Swapping residues in an antibody against an ArsR family regulator

The target was an ArsR family transcriptional regulator from Archaeoglobi, possibly a single domain of it: MSKWEEFSHSIDSSREYHERYHRALNNPKRREILKLLASGLSEDEIIRKLGLSRAEFDYHIQILIQGFCLERKDGRLVLTKEGNIINYL

The starting antibody Fv, with its heavy chain (HC) and light chain (LC) each numbered sequentially, was: VH: EVQLQQSGAELVKPGASVKLSCTASGFTFIGDEFHWVKQRPEQGLEWIGRIIPSYGSTKYDPKFQGKATITADTSSNTAYLQLSSLTSEDTAVYYCARGDNLDYWGQGTTLTVSS VL: DIVLTQSQKFMSTSVGDRVSVTCKASQNIYDELAWYQQKPGQSPKALIYSADTRASGVPDRFTGSGSGTDFTLTISNVQSEDLAEYFCQQNVIDPLTFGGGTKLEIK

Predicted structure:
């Protein structure tokens, strides 16, 4: 069971879902990460382009995953439908 | 552009309650949250809490649990800060601010609690 | 709670100088640090967010730097209107917390 699935069984998913999604997108670096992923850049290319350390990148990725914008599938970052709306901003 | 207009100065007696308001014009797509911040000369800036009006969710600094109640009216784009059981320690300037980064600040409301 | 320490409570400088205001966090806050300017009698105004990103309308003489626990706001070519108190603030863990402030005096 993924951490997301485990978490959603234990909390009012409607309110918690929206709060986590809101936090994930309410940061310009996280929005840019999603845009660059949607454009096909690799993790390393994004880190270099944004001038992030690996620790900062991993932190922002964790927030984006907790906000349902990204998933890790077999070690790769996968943009979810929820994360692919950044172009509307 | 986002502007935050706060309610006027208040002079109240100890033990009373007060409700301060903050009305926003304009929104960022994602910056739909209101924060309340207390400022006293010797204590600096203290975050009271926030509300995300579209979801009705609130979060408070534990120091203000039971003292402060944050509400919002989404139809008027207005957030409120209610302070109860007022004491001299509540005398301060209260600011509202918007966005996760606190990008926009209101002009402040001076609350004086005087016997 | 994350404690933000601005070790210089008061600083004095002259027009045209370069000054640096420091902020130290009690634990790793990555790049989630903002800087605010509060001029006498006014509300705070956002200067820098995400450690190094200028808010809209902020002159480029204001630059932010740092990551992790040590952060700096640098004001180049100081102007008389930069007379203000400067605060750092973190947004990693609730409650949001502010530094104690640094008052900048212009000679």
């Amino acid at each position: 069971m993924s951490k997301w699935e485990e978490f959603s069984h234990s909390i009012d998913s409607s309110r918690e879902y929206h709060e986590r999604y809101h936090r994930a997108l309410n940061n310009p670096k996280r929005r840019e990460i999603l845009k660059l992923l949607a454009s096909g850049l690799s993790e390393d290319e994004i880190i270099r382009k944004l001038g992030l350390s690996r620790a900062e990148f991993d932190y922002h990725i964790q927030i984006l995953i907790q906000g349902f914008c990204l998933e890790r599938k077999d070690g790769r970052l996968v943009l979810t439908k929820e994360g692919n709306i950044i172009n509307y901003l | 552009e986002v502007q935050l207009q706060q309610s006027g100065a208040e002079l109240v007696k100890p033990g009373a309650s007060v409700k301060l308001s903050c009305t926003a014009s304009g929104f960022t797509f994602i910056g739909d949250e209101f924060h309340w911040v207390k400022q006293r000369p010797e204590q600096g800036l203290e975050w009271i809490g926030r509300i995300i009006p579209s979801y009705g969710s609130t979060k408070y600094d534990p120091k203000f649990q039971g003292k402060a109640t944050i509400t919002a009216d989404t139809s008027s784009n207005t957030a409120y800060l209610q302070l109860s059981s007022l004491t001299s320690e509540d005398t301060a300037v209260y600011y509202c601010a918007r966005g996760d980064n606190l990008d926009y600040w209101g002009q402040g409301t001076t609350l004086t609690v005087s016997s | 709670d994350i404690v933000l320490t601005q070790s210089q409570k008061f600083m004095s400088t002259s027009v045209g100088d370069r000054v640096s205001v420091t902020c130290k966090a009690s634990q790793n806050i990555y790049d989630e640090l903002a800087w605010y300017q509060q001029k006498p009698g006014q509300s705070p105004k956002a200067l820098i967010y995400s450690a190094d990103t200028r808010a809209s309308g902020v002159p480029d003489r204001f630059t932010g730097s740092g990551s992790g626990t040590d952060f700096t706001l640098t004001i180049s070519n100081v102007q008389s209107e930069d007379l203000a108190e400067y605060f750092c603030q973190q947004n990693v863990i609730d409650p949001l917390t502010f530094g104690g402030g640094t008052k900048l005096e212009i000679k």

All structures and binding outcomes here are computational predictions, and none has been measured experimentally.

The first candidate put leucine in place of LC Asp31, in CDR-L1, and was expected to reduce affinity sharply. The aspartate had formed a salt bridge with target Lys29 and a hydrogen bond to target His60, despite lying near the like-charged target Glu56. Leucine can supply neither bond, which may explain why no reliable binding pose emerged. The starting design remained the incumbent, the best so far.

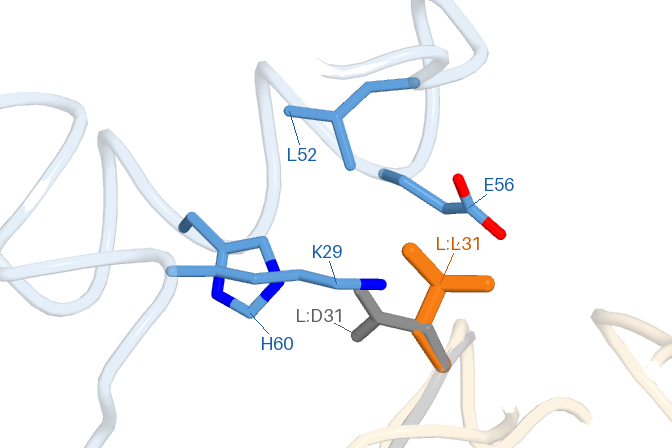
Leucine at LC 31, overlaid on the earlier pose near target Lys29, Glu56 and His60, with the old side chain gray, the new one orange and target residues blue. Dashes in these pictures mark polar contacts in a single prediction; the text counts only contacts that most of the models share.

Threonine in place of LC Asp31 came together with valine in place of HC Asn101, in CDR-H3. A large reduction in affinity was expected, and the model found no dependable pose. Asn101 had only grazed target Pro28, so the lost aspartate charge was the likelier cause, though the pairing left that unproven.

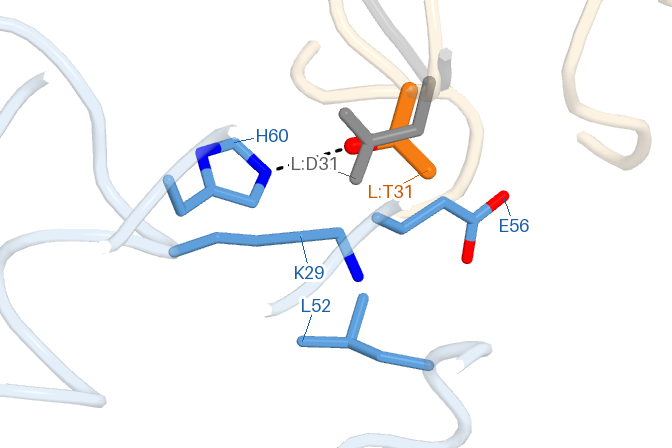
Threonine at LC 31, with target Lys29, Glu56 and His60.

Leucine in place of both HC Gly99 and LC Glu32 was expected to reduce affinity greatly. Gly99, in CDR-H3, had just brushed target Asn26. Glu32, in CDR-L1, had formed a salt bridge with target Arg30 and hydrogen bonds to target Asn27 and Tyr59. Without a trustworthy pose, the loss of those bonds could not be separated from possible crowding at HC 99.

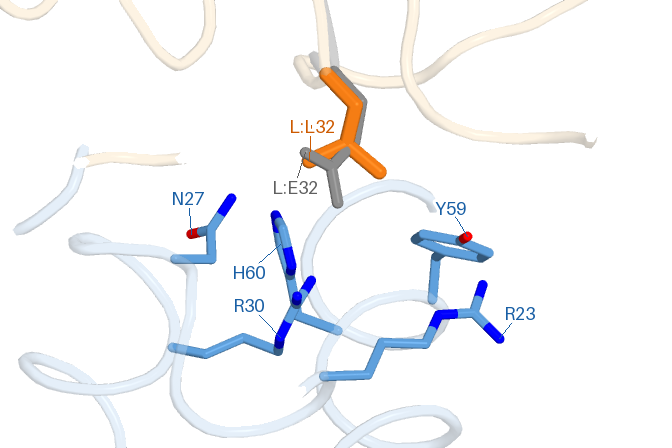
Leucine at LC 32, with target Asn27, Arg30 and Tyr59.

With serine in place of LC Glu32 as the only swap, affinity was expected to fall steeply, and the pose was uncertain. Serine is polar, but it is short and neutral, so it probably could not stand in for glutamate among target Asn27, Arg30 and Tyr59.

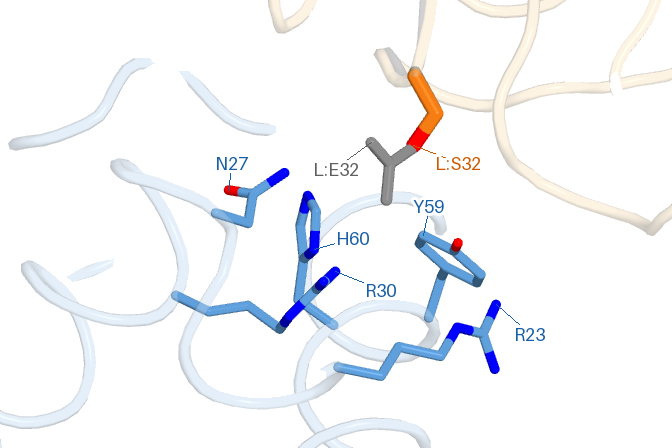
Serine at LC 32, with target Asn27, Arg30 and Tyr59.

Glycine in place of HC Ile52, in CDR-H2, left expected affinity about the same. Packing against target His22 disappeared, while hydrogen bonds formed from HC Asn101 to the backbone of target Asn26 and from LC Ser50 to target Asn27. These may have compensated, but the incumbent stayed.

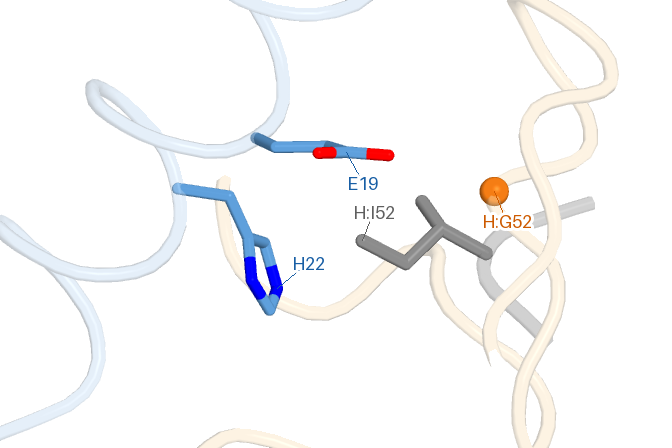
Glycine at HC 52, with target Glu19 and His22.

The next candidate carried valine in place of HC Phe29, in CDR-H1, with little change in affinity expected. The phenylalanine had rested against target Leu89, whereas the smaller valine found no lasting partner. LC Tyr30 also lost touch with target Glu56. Neither contact appeared essential, and the swap was set aside.

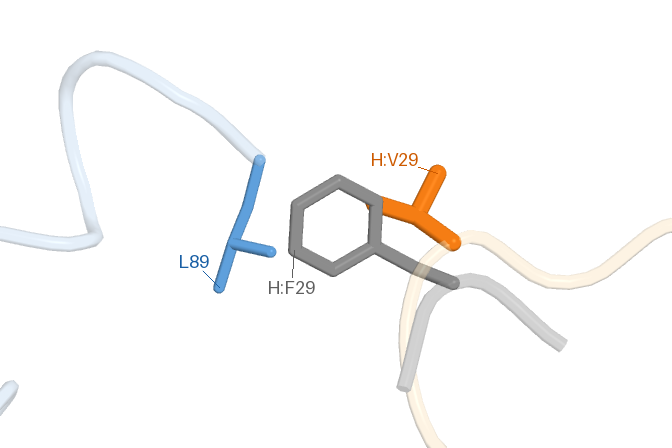
Valine at HC 29, with target Leu89.

Isoleucine in place of LC Asp31 was expected to reduce affinity severely. As with leucine, no credible pose was found. Both hydrophobic side chains gave up the bonds to target Lys29 and His60, which suggested that these outweighed any repulsion from target Glu56.

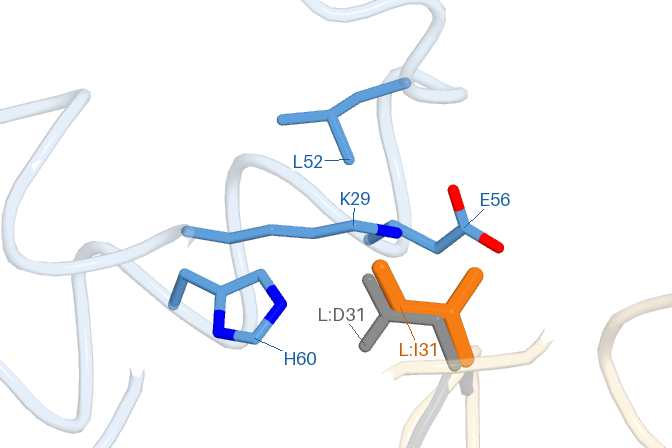
Isoleucine at LC 31, overlaid on the earlier pose near target Lys29, Glu56 and His60.

Threonine in place of LC Ser50, in CDR-L2, was expected to leave affinity essentially unchanged. It preserved the packing and backbone hydrogen bond with target Lys29 and also leaned on target Pro28. The extra methyl group seemed to fit without adding much, so serine stayed.

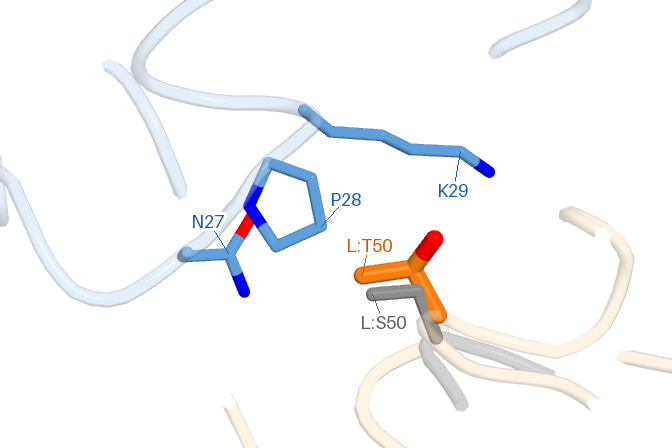
Threonine at LC 50, with target Asn27, Pro28 and Lys29.

Phenylalanine in place of LC Val92, in CDR-L3, was expected to enhance affinity. The backbone hydrogen bond to target Arg23 survived, and the new ring lay against target Tyr59. LC Glu32 gained a salt bridge with target Arg23 and LC Ser50 a hydrogen bond to target Asn27, while LC Asp31 stopped packing against target Glu56. Pairing the aromatic rings plausibly drove the gain, and this candidate became the incumbent.

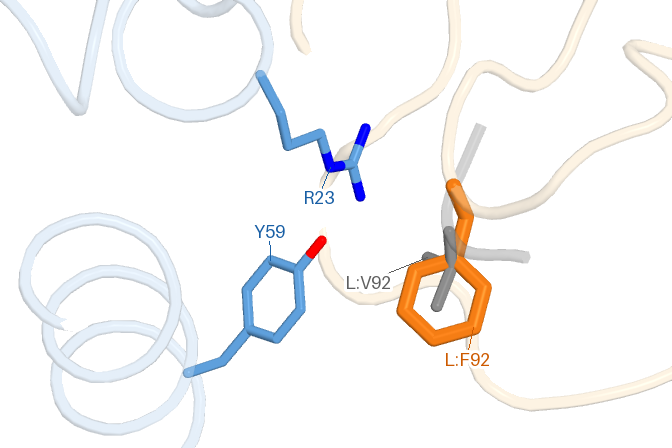
Phenylalanine at LC 92, with target Arg23 and Tyr59.

No appreciable shift in affinity was expected from serine in place of HC Gly31, in CDR-H1. Glycine had skimmed target His22, and serine made no persistent contact. Although LC Tyr49 gained packing against target Pro28, the incumbent held.

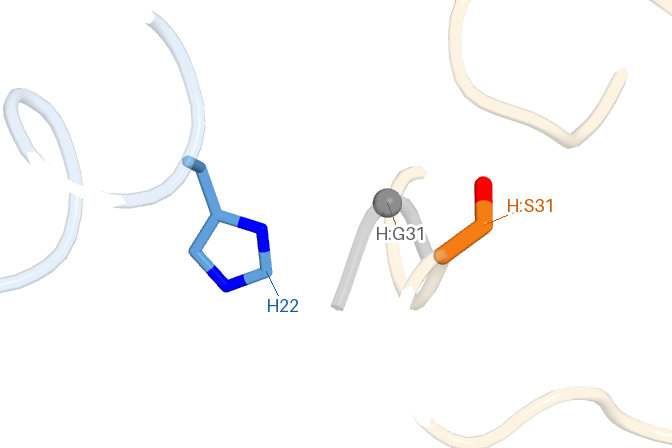
Serine at HC 31, with target His22.

Serine in place of HC Glu33, also in CDR-H1, left expected affinity much as it was. The glutamate had packed against target His22 and hydrogen-bonded to it, while serine hardly reached it. Instead, the HC Gly31 backbone bonded to that histidine, HC Arg50 formed a salt bridge with target Glu19, and HC Lys59 packed against the same glutamate. The exchange looked even and was not kept.

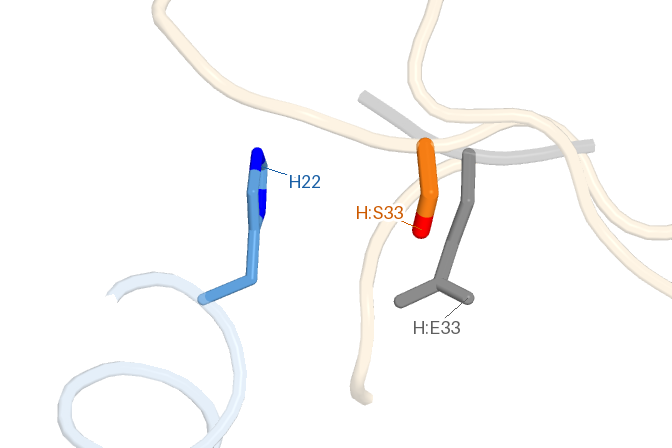
Serine at HC 33, with target His22.

Glycine in place of HC Asp32, combined with alanine in place of HC Glu33, was expected to enhance affinity. Asp32 had lacked a stable target contact, and both new residues only grazed target His22, giving up the glutamate's hydrogen bond. HC Arg50 now packed against that histidine and formed a salt bridge with target Glu19, which HC Ile52 also touched, while HC Ile30 left target Leu25.

Trimming these acidic side chains may have let CDR-H2 settle against the target helix. However, the same salt bridge had appeared with serine at HC 33 without a predicted gain, and neither swap was tested alone. Both entered the new incumbent.

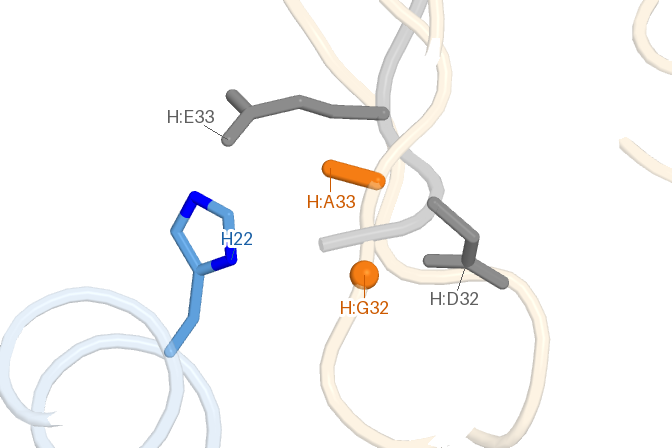
Glycine at HC 32 and alanine at HC 33, with target His22.

For tyrosine in place of HC Ile52, the expected affinity hardly moved. The ring covered target Glu19 and His22 as isoleucine had. HC Arg50 lost its packing against target His22 and HC Asp100 against target Arg31, while LC Asp94 no longer lay near the like-charged target Glu19. The position seemed tolerant of size, and isoleucine stayed.

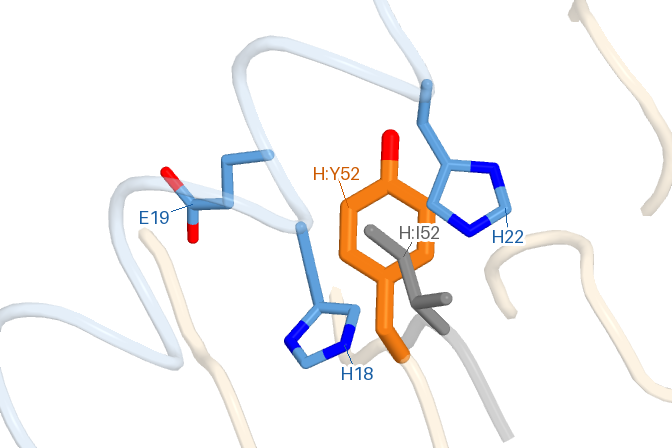
Tyrosine at HC 52, with target His18, Glu19 and His22.

Glutamine in place of LC Glu32 was expected to reduce affinity drastically, and no convincing pose remained. Glutamine has nearly the same shape and can still form hydrogen bonds, but cannot make a salt bridge with target Arg30. Together with the serine and leucine candidates, this pointed to a need for negative charge.

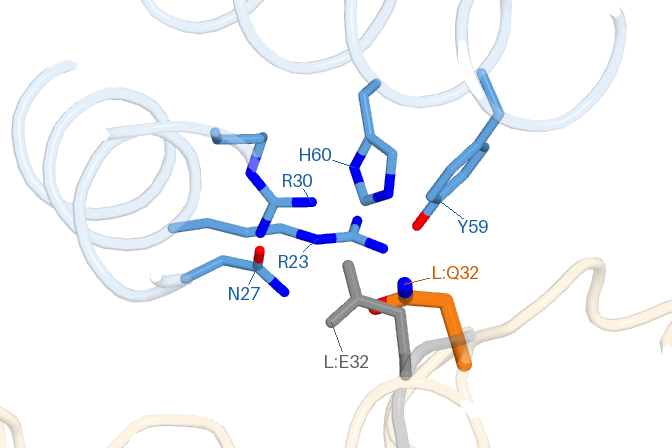
Glutamine at LC 32, with target Asn27, Arg30 and Tyr59.

With tyrosine in place of LC Thr53, in CDR-L2, enhanced affinity was expected. Both residues touched target Pro28, but a flat aromatic ring may cover proline better. LC Asp31 gained packing against target Glu56 and His60, while LC Tyr30 lost it with target Glu56 and LC Ser50 with target Pro28. The contacts alone did not settle the cause, but this candidate took over as incumbent.

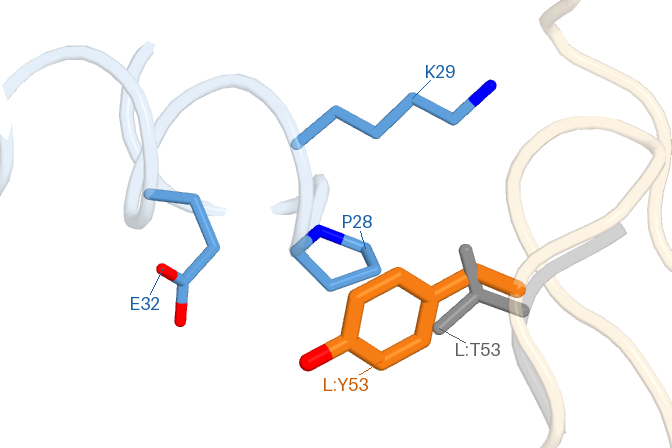
Tyrosine at LC 53, with target Pro28, Lys29 and Glu32.

Asparagine in place of HC Arg50, in CDR-H2, was expected to reduce affinity. The shorter, neutral residue lost the salt bridge with target Glu19 and the packing against target His22. HC Ile52 and Lys59 also withdrew from target Glu19, and HC Asp100 stopped packing against target Arg31. A new hydrogen bond from HC Tyr55 to target His18 apparently fell short of compensating, so arginine stayed.

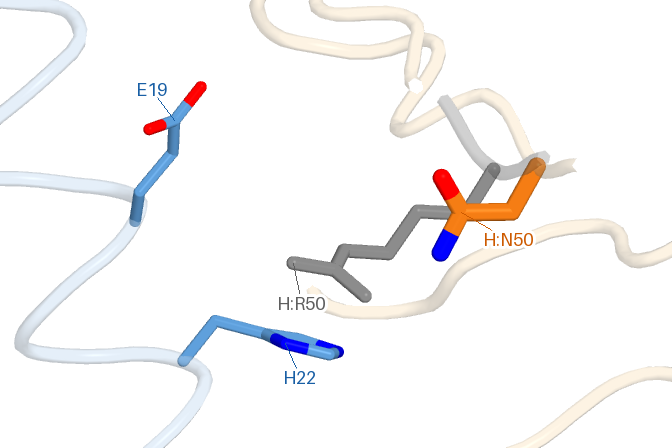
Asparagine at HC 50, with target Glu19 and His22.

The best design overall carried HC Gly32, HC Ala33, LC Tyr53 and LC Phe92. It had a confidently modeled interface and was expected to enhance affinity greatly over the start. Its sequence was: VH: EVQLQQSGAELVKPGASVKLSCTASGFTFIGGAFHWVKQRPEQGLEWIGRIIPSYGSTKYDPKFQGKATITADTSSNTAYLQLSSLTSEDTAVYYCARGDNLDYWGQGTTLTVSS VL: DIVLTQSQKFMSTSVGDRVSVTCKASQNIYDELAWYQQKPGQSPKALIYSADYRASGVPDRFTGSGSGTDFTLTISNVQSEDLAEYFCQQNFIDPLTFGGGTKLEIK

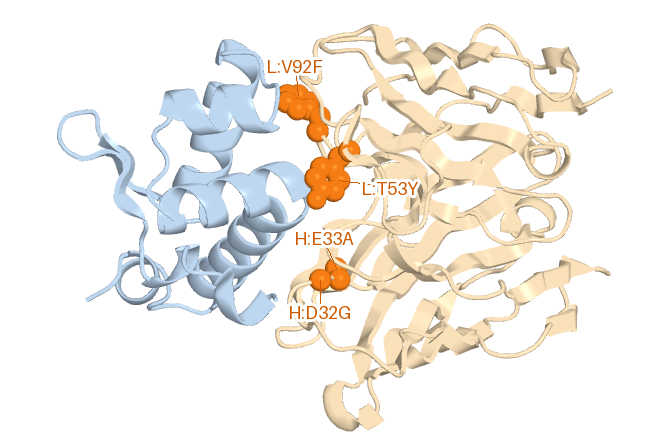
The final complex, with the target pale blue, the binder pale orange and the side chains that differ from the start as orange spheres.

Above all, the predictions favored acidic side chains facing the target's basic patch: LC Asp31 at target Lys29 and His60, and LC Glu32 at target Arg30, Asn27 and Tyr59. They also favored a long, positive side chain at HC 50 for target Glu19, and aromatic rings at LC 92 and LC 53 against target Tyr59 and Pro28. Small, neutral residues at HC 32 and 33, beside target His22, helped as a pair. HC 29, 31 and 52 and LC 50 tolerated the swaps tried without benefiting. The changes to avoid, by these predictions, were removing the charge at LC 31, LC 32 or HC 50, even with a substitute as close as glutamine for glutamate.